The target is a helix-turn-helix protein from Thalassoglobus neptunius.

Target sequence: MVLQEEFRRIIRSELSRRGMSQRELARRIGITNPTVNQYLTGKICPGLDVVEKFFIALNLPLEFAASKDSTARTDETKTGEA
Starting binder, the first parent: SSAERVIRQLRFLYRLVSLFIRRKGLSPAFVRRIEREFEREEREFKRIIRRYRGSKDEKAARRELRRRLDDFVRRIDARLEEALEEAEAS

The two are predicted to dock like this:
Amino acid sequence: MVLQEEFRRIIRSELSRRGMSQRELARRIGITNPTVNQYLTGKICPGLDVVEKFFIALNLPLEFAASKDSTARTDETKTGEA
Amino acid sequence: SSAERVIRQLRFLYRLVSLFIRRKGLSPAFVRRIEREFEREEREFKRIIRRYRGSKDEKAARRELRRRLDDFVRRIDARLEEALEEAEAS
């Protein structure tokens, strides 16, 4: 499953960038550390609701999707400002 | 609200796939193909909801929408796999 592989890649990359442990991520989501490990190694596959919890816990931007239904952000620059 | 939950998941899936497409640099033609597939699927979701609204059986609508969403995820995943293999072969 390409979607599942990309999910795992995104989350692992974000943990590495932040220097955040899987244990800390588990705390933020409200699941066990072994369960996070099982998701990130592909031993179990998350449903879309669980994937969303990972994105929320890491404040990953969901604005890339169809979140522009309200008159959009007034001052959006495309340069990768952090 | 249970049928709305499945539609929210379809829209969340579109956001995920859009992110994946951008990270992989997939072609504009592929982007347009994916957009049309999501538009068609949302229309089908709405048709299913209308059918069951007449019958007042929201639980049946949710079960059918869940099954369709699962099938659609597999279809989109296959489309992404094809596109990645083509990009690597070129």

The structures here, and the verdicts on binding, are computed predictions rather than laboratory measurements.

## Mutant 1: Leu19, Leu69, Ile76, Glu81

The edits are Leu19→Lys in helix 1 and Leu69→Phe, Ile76→Met and Glu81→Asp in helix 3. The predicted binding outcome for this set, with the parent as the point of comparison, is a large loss. In the parent, Leu19 packs against the target's Phe55 and Phe64. Lys19 leaves both and makes only slight contact with the target's Ile10. Phe69 still rests on the target's Leu48, Asp81 still touches its Val2, and residue 76 has no steady contact either way. A likely reason is that a charged lysine is a poor substitute for leucine beside two aromatic rings, though the four edits are not separated. The parent stays the starting design.

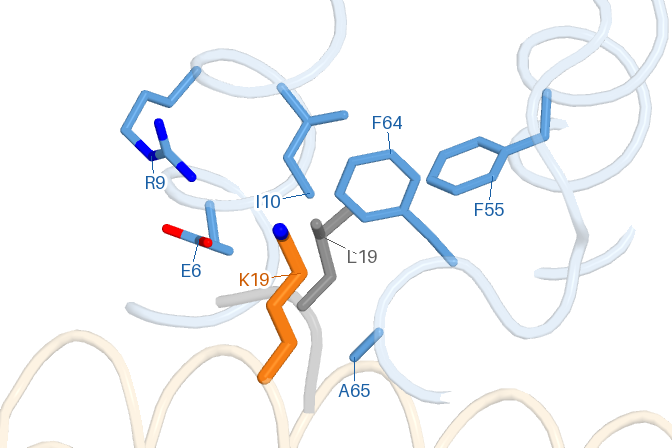
Leu19→Lys, old side chain gray and new one orange, with the target's Glu6, Arg9, Ile10, Phe55, Phe64 and Ala65 in blue. Throughout, dashed lines are the polar contacts of just the one model drawn; the text counts only contacts that most of the models share.

## Mutant 2: Leu13, Arg15, Phe20, Glu81

Here Leu13→Ile, Arg15→Trp and Phe20→Ile change helix 1, and Glu81→Ala changes helix 3. With all four present, the binder's hold on the target is predicted to stay about the same. Trp15 gives up arginine's hydrogen bond to the backbone of the target's Leu62, but spreads over the target's Phe55, Leu60, Leu62 and Phe64. Ile20 keeps the target's Glu6 and loses its Val2, Ala81 nearly loses Val2 as well, and the binder's Arg23 drops its salt bridge with Glu6. Ile13 stays on Leu48. The binder also shifts on the target, so the even result may reflect gains and losses that cancel. The parent is unchanged.

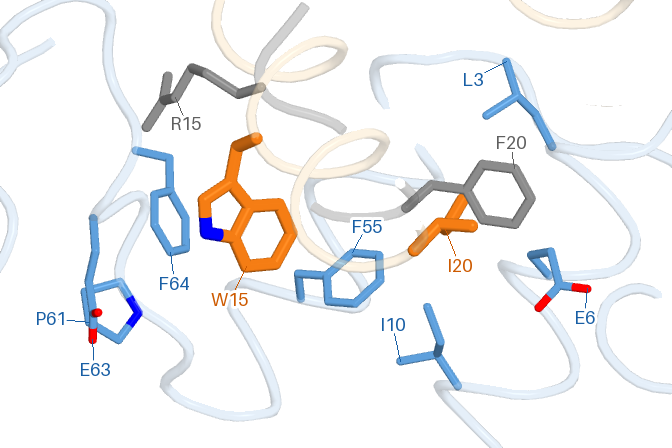
Arg15→Trp and Phe20→Ile, with the target's Leu3, Glu6, Ile10, Phe55, Pro61, Glu63 and Phe64.

## Mutant 3: Phe12, Leu19, Arg22, Leu69

This mutant carries Phe12→Lys, Leu19→Phe and Arg22→Phe in helix 1, with Leu69→Val in helix 3. Swapped into the parent, the set is predicted to impair binding severely. Phe12 of the parent packs on the target's Leu48, Val51, Glu52 and Leu62; Leu19 and Arg22 both lie against its Phe64, and Leu69 against Leu48. The model finds no trustworthy placement for the mutant, so its new contacts cannot be read. Putting a charge where Phe12 sat among nonpolar side chains may contribute, but nothing here isolates it. The parent remains the starting design.

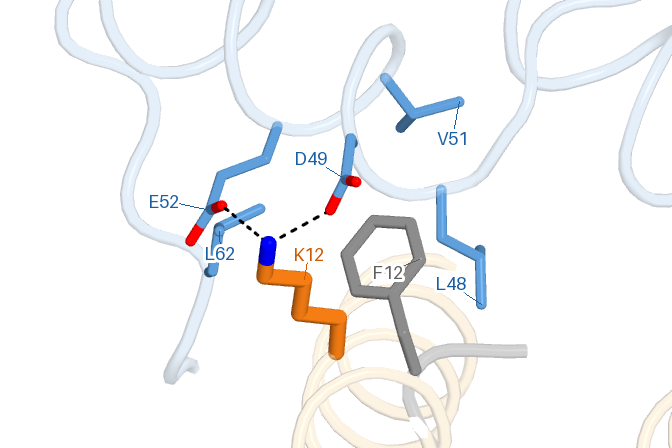
Phe12→Lys, with the target's Leu48, Asp49, Val51, Glu52 and Leu62.

## Mutant 4: Val17, Phe20

Both edits, Val17→Ile and Phe20→Met, lie in helix 1. The binding outcome for the pair, with the parent as the point of comparison, is a predicted loss. Yet the contacts look no poorer. Ile17 packs on the target's Leu3, which Val17 only grazes, and Met20 trades the target's Val2 for Leu3 and Ile10 while keeping Glu6. These contacts do not explain the result, and the two edits cannot be told apart. The parent is kept as it was.

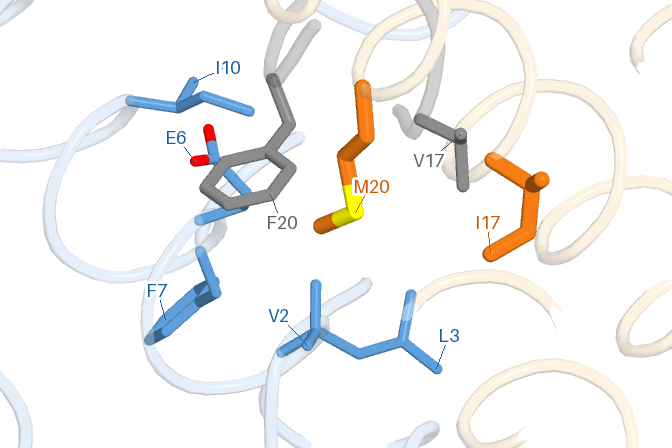
Val17→Ile and Phe20→Met, with the target's Val2, Leu3, Glu6, Phe7 and Ile10.

## Mutant 5: Glu4, Leu16

Glu4→Met and Leu16→Phe are both in helix 1. Provided they are present together, the binder's hold on the target is predicted to tighten. Leu16 packs only on the target's Phe55. Phe16 keeps that contact and adds Leu3, Phe7 and Val51, while residue 4 touches nothing steadily before or after. The larger aromatic side chain probably fills more of this nonpolar pocket, which makes Phe16 the likelier source of the gain, though Met4 is not tested alone. Both edits are carried forward into the new parent.

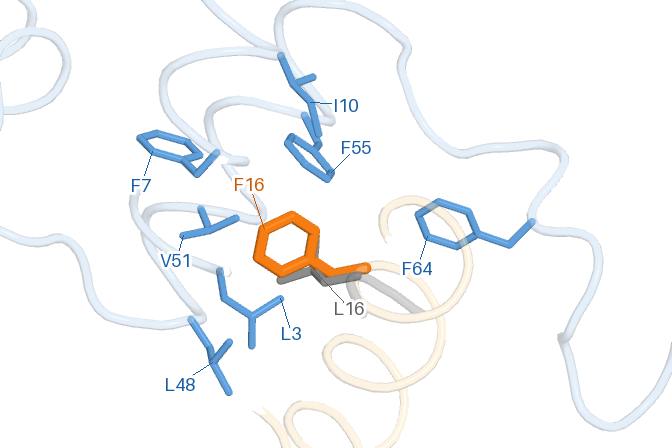
Leu16→Phe, with the target's Leu3, Phe7, Ile10, Leu48, Val51, Phe55 and Phe64.

## Mutant 6: Arg8, Arg22, Glu39

The edits are Arg8→Gln and Arg22→Glu in helix 1 and Glu39→Met in helix 2. Swapped into the parent, they are not predicted to alter binding to the target noticeably. Arg8 forms a salt bridge with the target's Glu52, and uncharged Gln8 makes no steady contact. Arg22 only brushes the target's Glu63 and Phe64, and Glu22 loses even that. Residue 39 is away from the target in both. The lost salt bridge may be worth little in this setting, or another edit may offset it. The parent does not change.

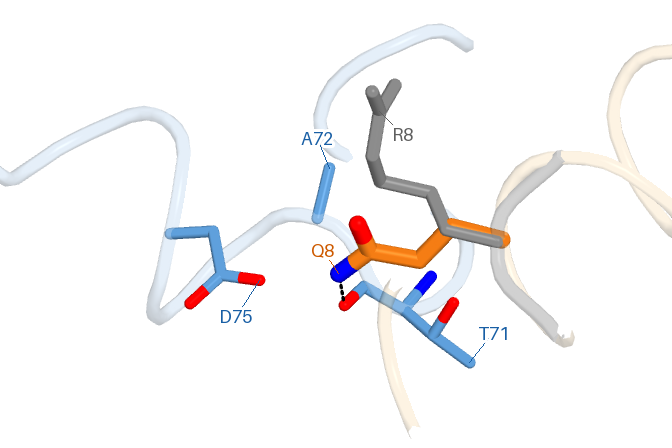
Arg8→Gln, with the target's Thr71, Ala72 and Asp75, and the old binder laid onto the new pose.

## Mutant 7: Tyr14, Phe20, Lys24, Arg51

Tyr14→His, Phe20→Ile and Lys24→Arg fall in helix 1, and Arg51→Lys in helix 2. The binding outcome for the four, with the parent as the point of comparison, is a predicted gain. Ile20 packs on the target's Glu6 but gives up Val2 and Leu3. Arg24 keeps lysine's salt bridge with Glu6, along with its closeness to the target's like-charged Arg9. The binder's Arg23 moves its salt bridge from Glu6 to the target's Glu14, and Asp77 now packs on Leu3. Residues 14 and 51 make no steady contact. Spreading positive charge over two acidic residues may help, but no single edit earns the credit. All four join the parent.

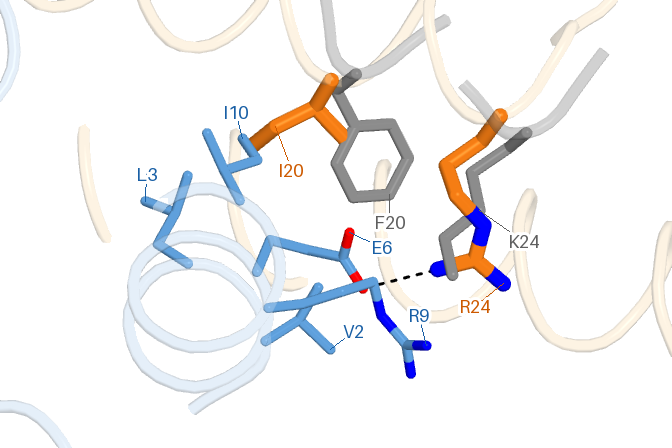
Phe20→Ile and Lys24→Arg, with the target's Val2, Leu3, Glu6, Arg9 and Ile10.

## Mutant 8: Arg15, Phe16, Leu69, Asp77

Arg15→Lys and Phe16→Lys are in helix 1; Leu69→Tyr and Asp77→Asn are in helix 3. Provided all four are present, the binder's hold on the target is predicted to loosen greatly. Lys16 still lies along the target's Phe7, Val51 and Phe55 but loses Leu3. Asn77 keeps the hydrogen bonds to the backbone of the target's Val2 and Leu3, yet packs only on Met1. Tyr69 loses a faint touch on Leu48, while Lys15 actually gains Phe55, Leu62 and Phe64. A charge among the nonpolar neighbors of residue 16 is a plausible cost, not an isolated one. The parent stands.

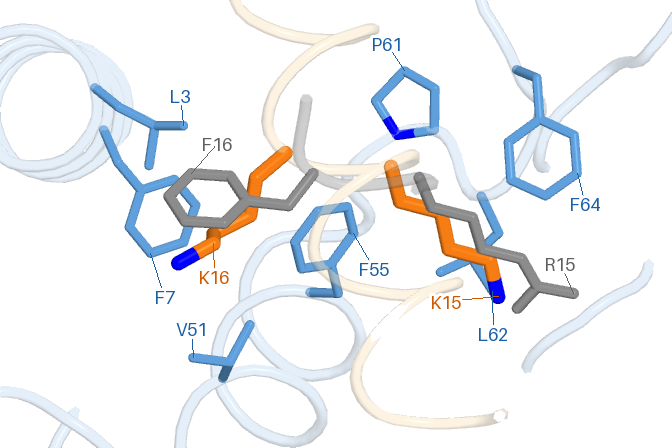
Arg15→Lys and Phe16→Lys, with the target's Leu3, Phe7, Val51, Phe55, Pro61, Leu62 and Phe64.

## Mutant 9: Leu19, Ile20, Asp77

The edits are Leu19→Ile and Ile20→His in helix 1 and Asp77→Ile in helix 3. Swapped into the parent, they are predicted to impair binding to the target severely. In the parent, Leu19 packs on the target's Ile10 and Phe55, and Ile20 on its Glu6. Asp77 packs on Met1, Val2 and Leu3 and hydrogen-bonds to the backbone of the last two. The mutant has no reliable modelled placement. Isoleucine's side chain cannot form those hydrogen bonds, which may matter, but the edits are not separated. The parent is retained.

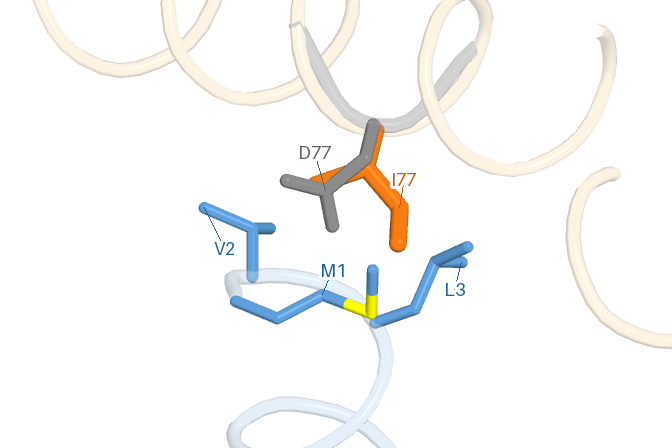
Asp77→Ile, with the target's Met1, Val2 and Leu3, and the mutant laid onto the earlier design's pose.

## Mutant 10: Phe12, Phe16, Asp77

Phe12→Asn and Phe16→Val alter helix 1, and Asp77→Phe alters helix 3. The predicted binding outcome for the three, with the parent as the point of comparison, is a large loss. Phe12 packs on the target's Leu48, Val51, Glu52 and Phe55, and Phe16 on its Leu3, Phe7, Val51 and Phe55. Asp77 holds the start of the target chain as before. Once more the model gives no dependable placement. The set puts a polar side chain at 12, a smaller one at 16 and a nonpolar one at 77; any of these could hurt. The parent is not replaced.

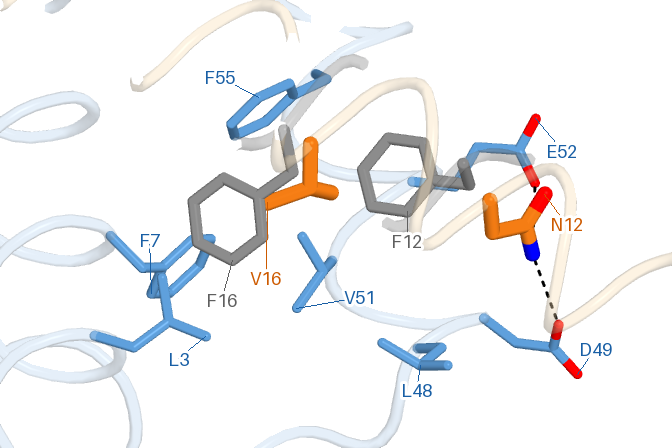
Phe12→Asn and Phe16→Val, with the target's Leu3, Phe7, Leu48, Asp49, Val51, Glu52 and Phe55.

## Mutant 11: Phe16, Leu19, Arg24

All three edits, Phe16→Val, Leu19→Met and Arg24→Asn, are in helix 1. With them present, the binder's hold on the target is predicted to loosen. Val16 keeps the target's Phe55 but loses Leu3, Phe7 and Val51. Met19 holds Ile10 and Phe55 and adds Leu60. Asn24 replaces the salt bridge to the target's Glu6 with a hydrogen bond. The smaller side chain at 16 and the missing charge at 24 are both reasonable suspects. The parent stays in place.

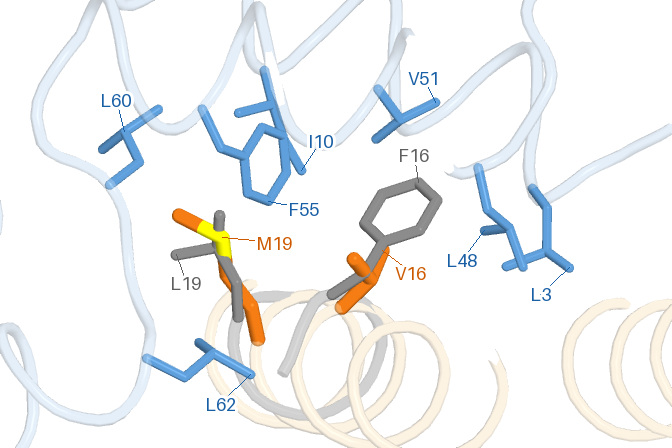
Phe16→Val and Leu19→Met, with the target's Leu3, Ile10, Leu48, Val51, Phe55, Leu60 and Leu62.

## Mutant 12: Arg15, Arg22

This mutant has two helix 1 edits, Arg15→Gln and Arg22→Leu. Swapped into the parent, the pair is not predicted to change binding to the target appreciably. Arg15 and Gln15 alike only graze the target's Pro61. Arg22 grazes the target's Ser67, whereas Leu22 packs on its Phe64. The new nonpolar contact seems to bring little, perhaps because it is a single one at the rim. The parent is as before.

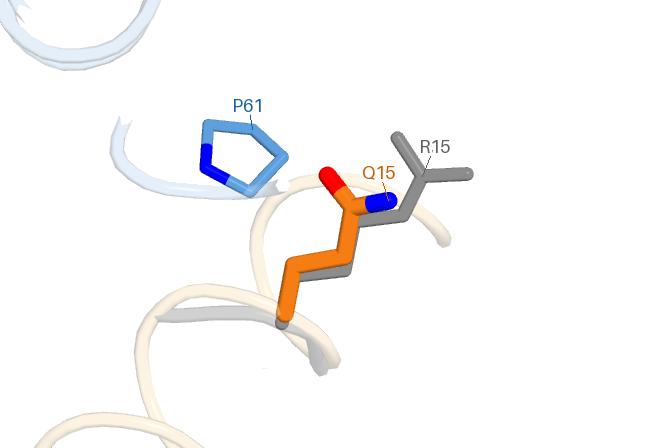
Arg15→Gln, with the target's Pro61.

## Mutant 13: Leu19, Ser55, Arg66

The edits are Leu19→Ile in helix 1, Ser55→Thr in a loop and Arg66→Gln in helix 3. The binding outcome for them, with the parent as the point of comparison, is a predicted wash. Ile19 gives up the target's Ile10, keeps Phe55 and gains Leu60 and Phe64. Residues 55 and 66 have no steady contact in either design. Isoleucine is about as large and as nonpolar as leucine, which fits the even result. The parent carries on unchanged.

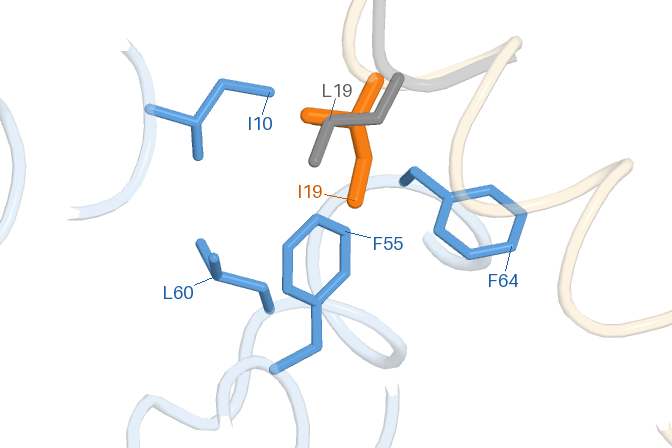
Leu19→Ile, with the target's Ile10, Phe55, Leu60 and Phe64.

## Mutant 14: Arg24, Leu80

Arg24→Lys is in helix 1 and Leu80→Asn in helix 3. Provided both are present, the binder's hold on the target is predicted to loosen. Lys24 keeps the salt bridge with the target's Glu6 and stays near its Arg9. Leu80 packs on the target's Leu3, but Asn80 only skims Val2 and Leu3. The contacts therefore point toward the polar side chain at 80, without proving it. The parent is not altered.

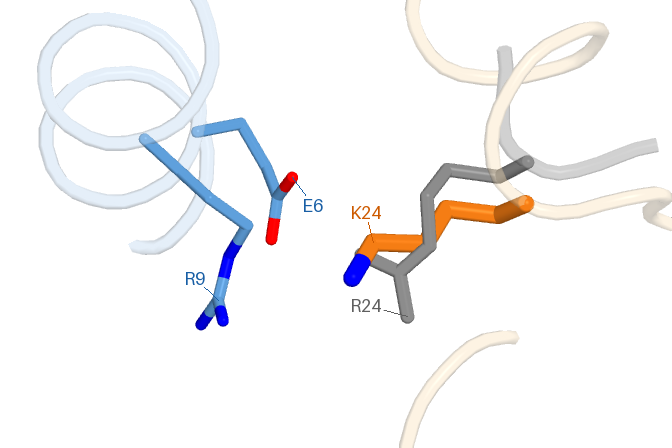
Arg24→Lys, with the target's Glu6 and Arg9.

## Mutant 15: Phe12, Ile20, Arg22, Arg24

Four helix 1 edits come together: Phe12→Arg, Ile20→Arg, Arg22→Leu and Arg24→His. Swapped into the parent, they are predicted to impair binding severely. Arg12 gains a salt bridge with the target's Glu52 and packs on Leu62, but leaves Leu48, Val51 and Phe55. Arg20 takes over a salt bridge with Glu6, close to the like-charged Arg9, while His24 and Leu22 touch nothing steadily. The binder shifts, and Phe16 trades the target's Phe7, Val51 and Phe55 for Glu6 and Ile10. The new salt bridges probably do not repay the lost nonpolar packing. The parent holds.

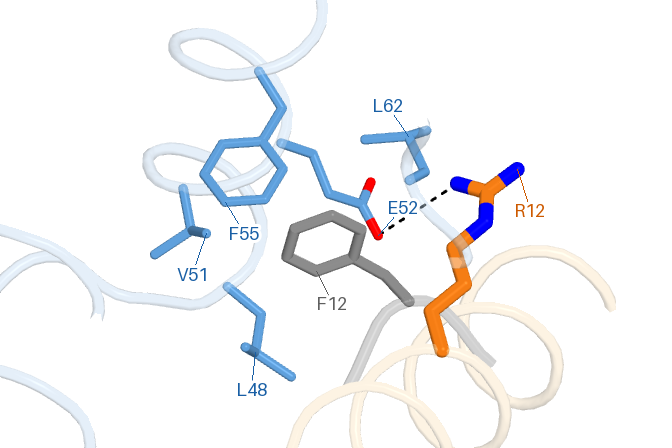
Phe12→Arg, with the target's Leu48, Val51, Glu52, Phe55 and Leu62.

## Mutant 16: Phe12, Arg15, Glu42

Phe12→Val and Arg15→Asp are in helix 1, and Glu42→Arg is in helix 2. The binding outcome for the three, with the parent as the point of comparison, is a predicted gain. Val12 keeps the target's Leu48, Val51 and Glu52, losing only Phe55. Asp15, where arginine merely grazes Pro61, packs on the target's Leu62, Glu63 and Phe64 and hydrogen-bonds to the backbone of Glu63, Phe64 and Ala65. Arg42 lightly touches Phe64. Nearby, the binder's Gln9 reaches Leu48 and Arg11 reaches Phe64 and Ala65, while Arg23 leaves Ile10. The new hydrogen bonds at 15 are a likely contributor, though the edits are not isolated. All three are carried forward.

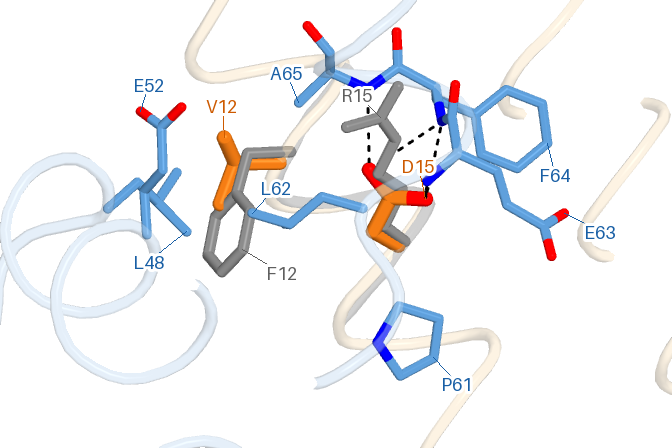
Phe12→Val and Arg15→Asp, with the target's Leu48, Glu52, Pro61, Leu62, Glu63, Phe64 and Ala65, and the old binder laid onto the new pose.

## The best design

The last mutant is the best overall, and is predicted to bind far better than the starting design. It combines Glu4→Met, Phe12→Val, Tyr14→His, Arg15→Asp, Leu16→Phe, Phe20→Ile, Lys24→Arg, Glu42→Arg and Arg51→Lys.

Final binder: SSAMRVIRQLRVLHDFVSLIIRRRGLSPAFVRRIEREFERERREFKRIIRKYRGSKDEKAARRELRRRLDDFVRRIDARLEEALEEAEAS

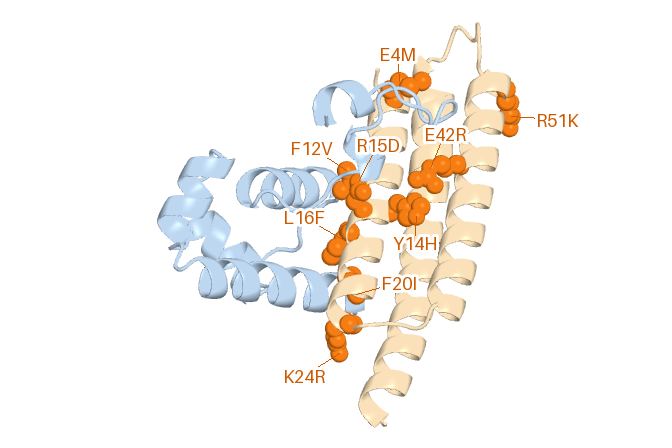
The whole final complex, target pale blue and binder pale orange, with the side chains that differ from the start as orange spheres.

## What this target wants from a binder

The predictions favor a nonpolar face on helix 1, set against the target's Leu3, Phe7, Leu48, Val51 and Phe55. Position 16 is best filled by phenylalanine; valine and lysine there appear only in losing sets. Position 12 needs a nonpolar side chain, and valine serves, while lysine, asparagine and arginine all come with large predicted losses. Position 19 accepts leucine or isoleucine, and lysine is best avoided. Isoleucine works at 20, where the reason for methionine's poorer showing is unclear.

Around that face, charge should match charge. Arginine at 24 pairs with the target's Glu6, and Arg23 can reach its Glu14. Lysine at 24 makes the same pairing, so the choice between the two is open. At 15, aspartate looks promising for the exposed backbone at the target's Glu63 to Ala65, whereas tryptophan and glutamine there bring no predicted change.

On helix 3, the predictions favor keeping Asp77, which holds the backbone of the target's Val2 and Leu3; asparagine, isoleucine and phenylalanine all sit in strongly losing sets. Leu80 is better left nonpolar. Most of these edits were tried in company, so each lesson about a single position is a lead to test alone. The firmest pattern is to avoid trading the nonpolar center of helix 1 for charge, even when a new salt bridge comes with it.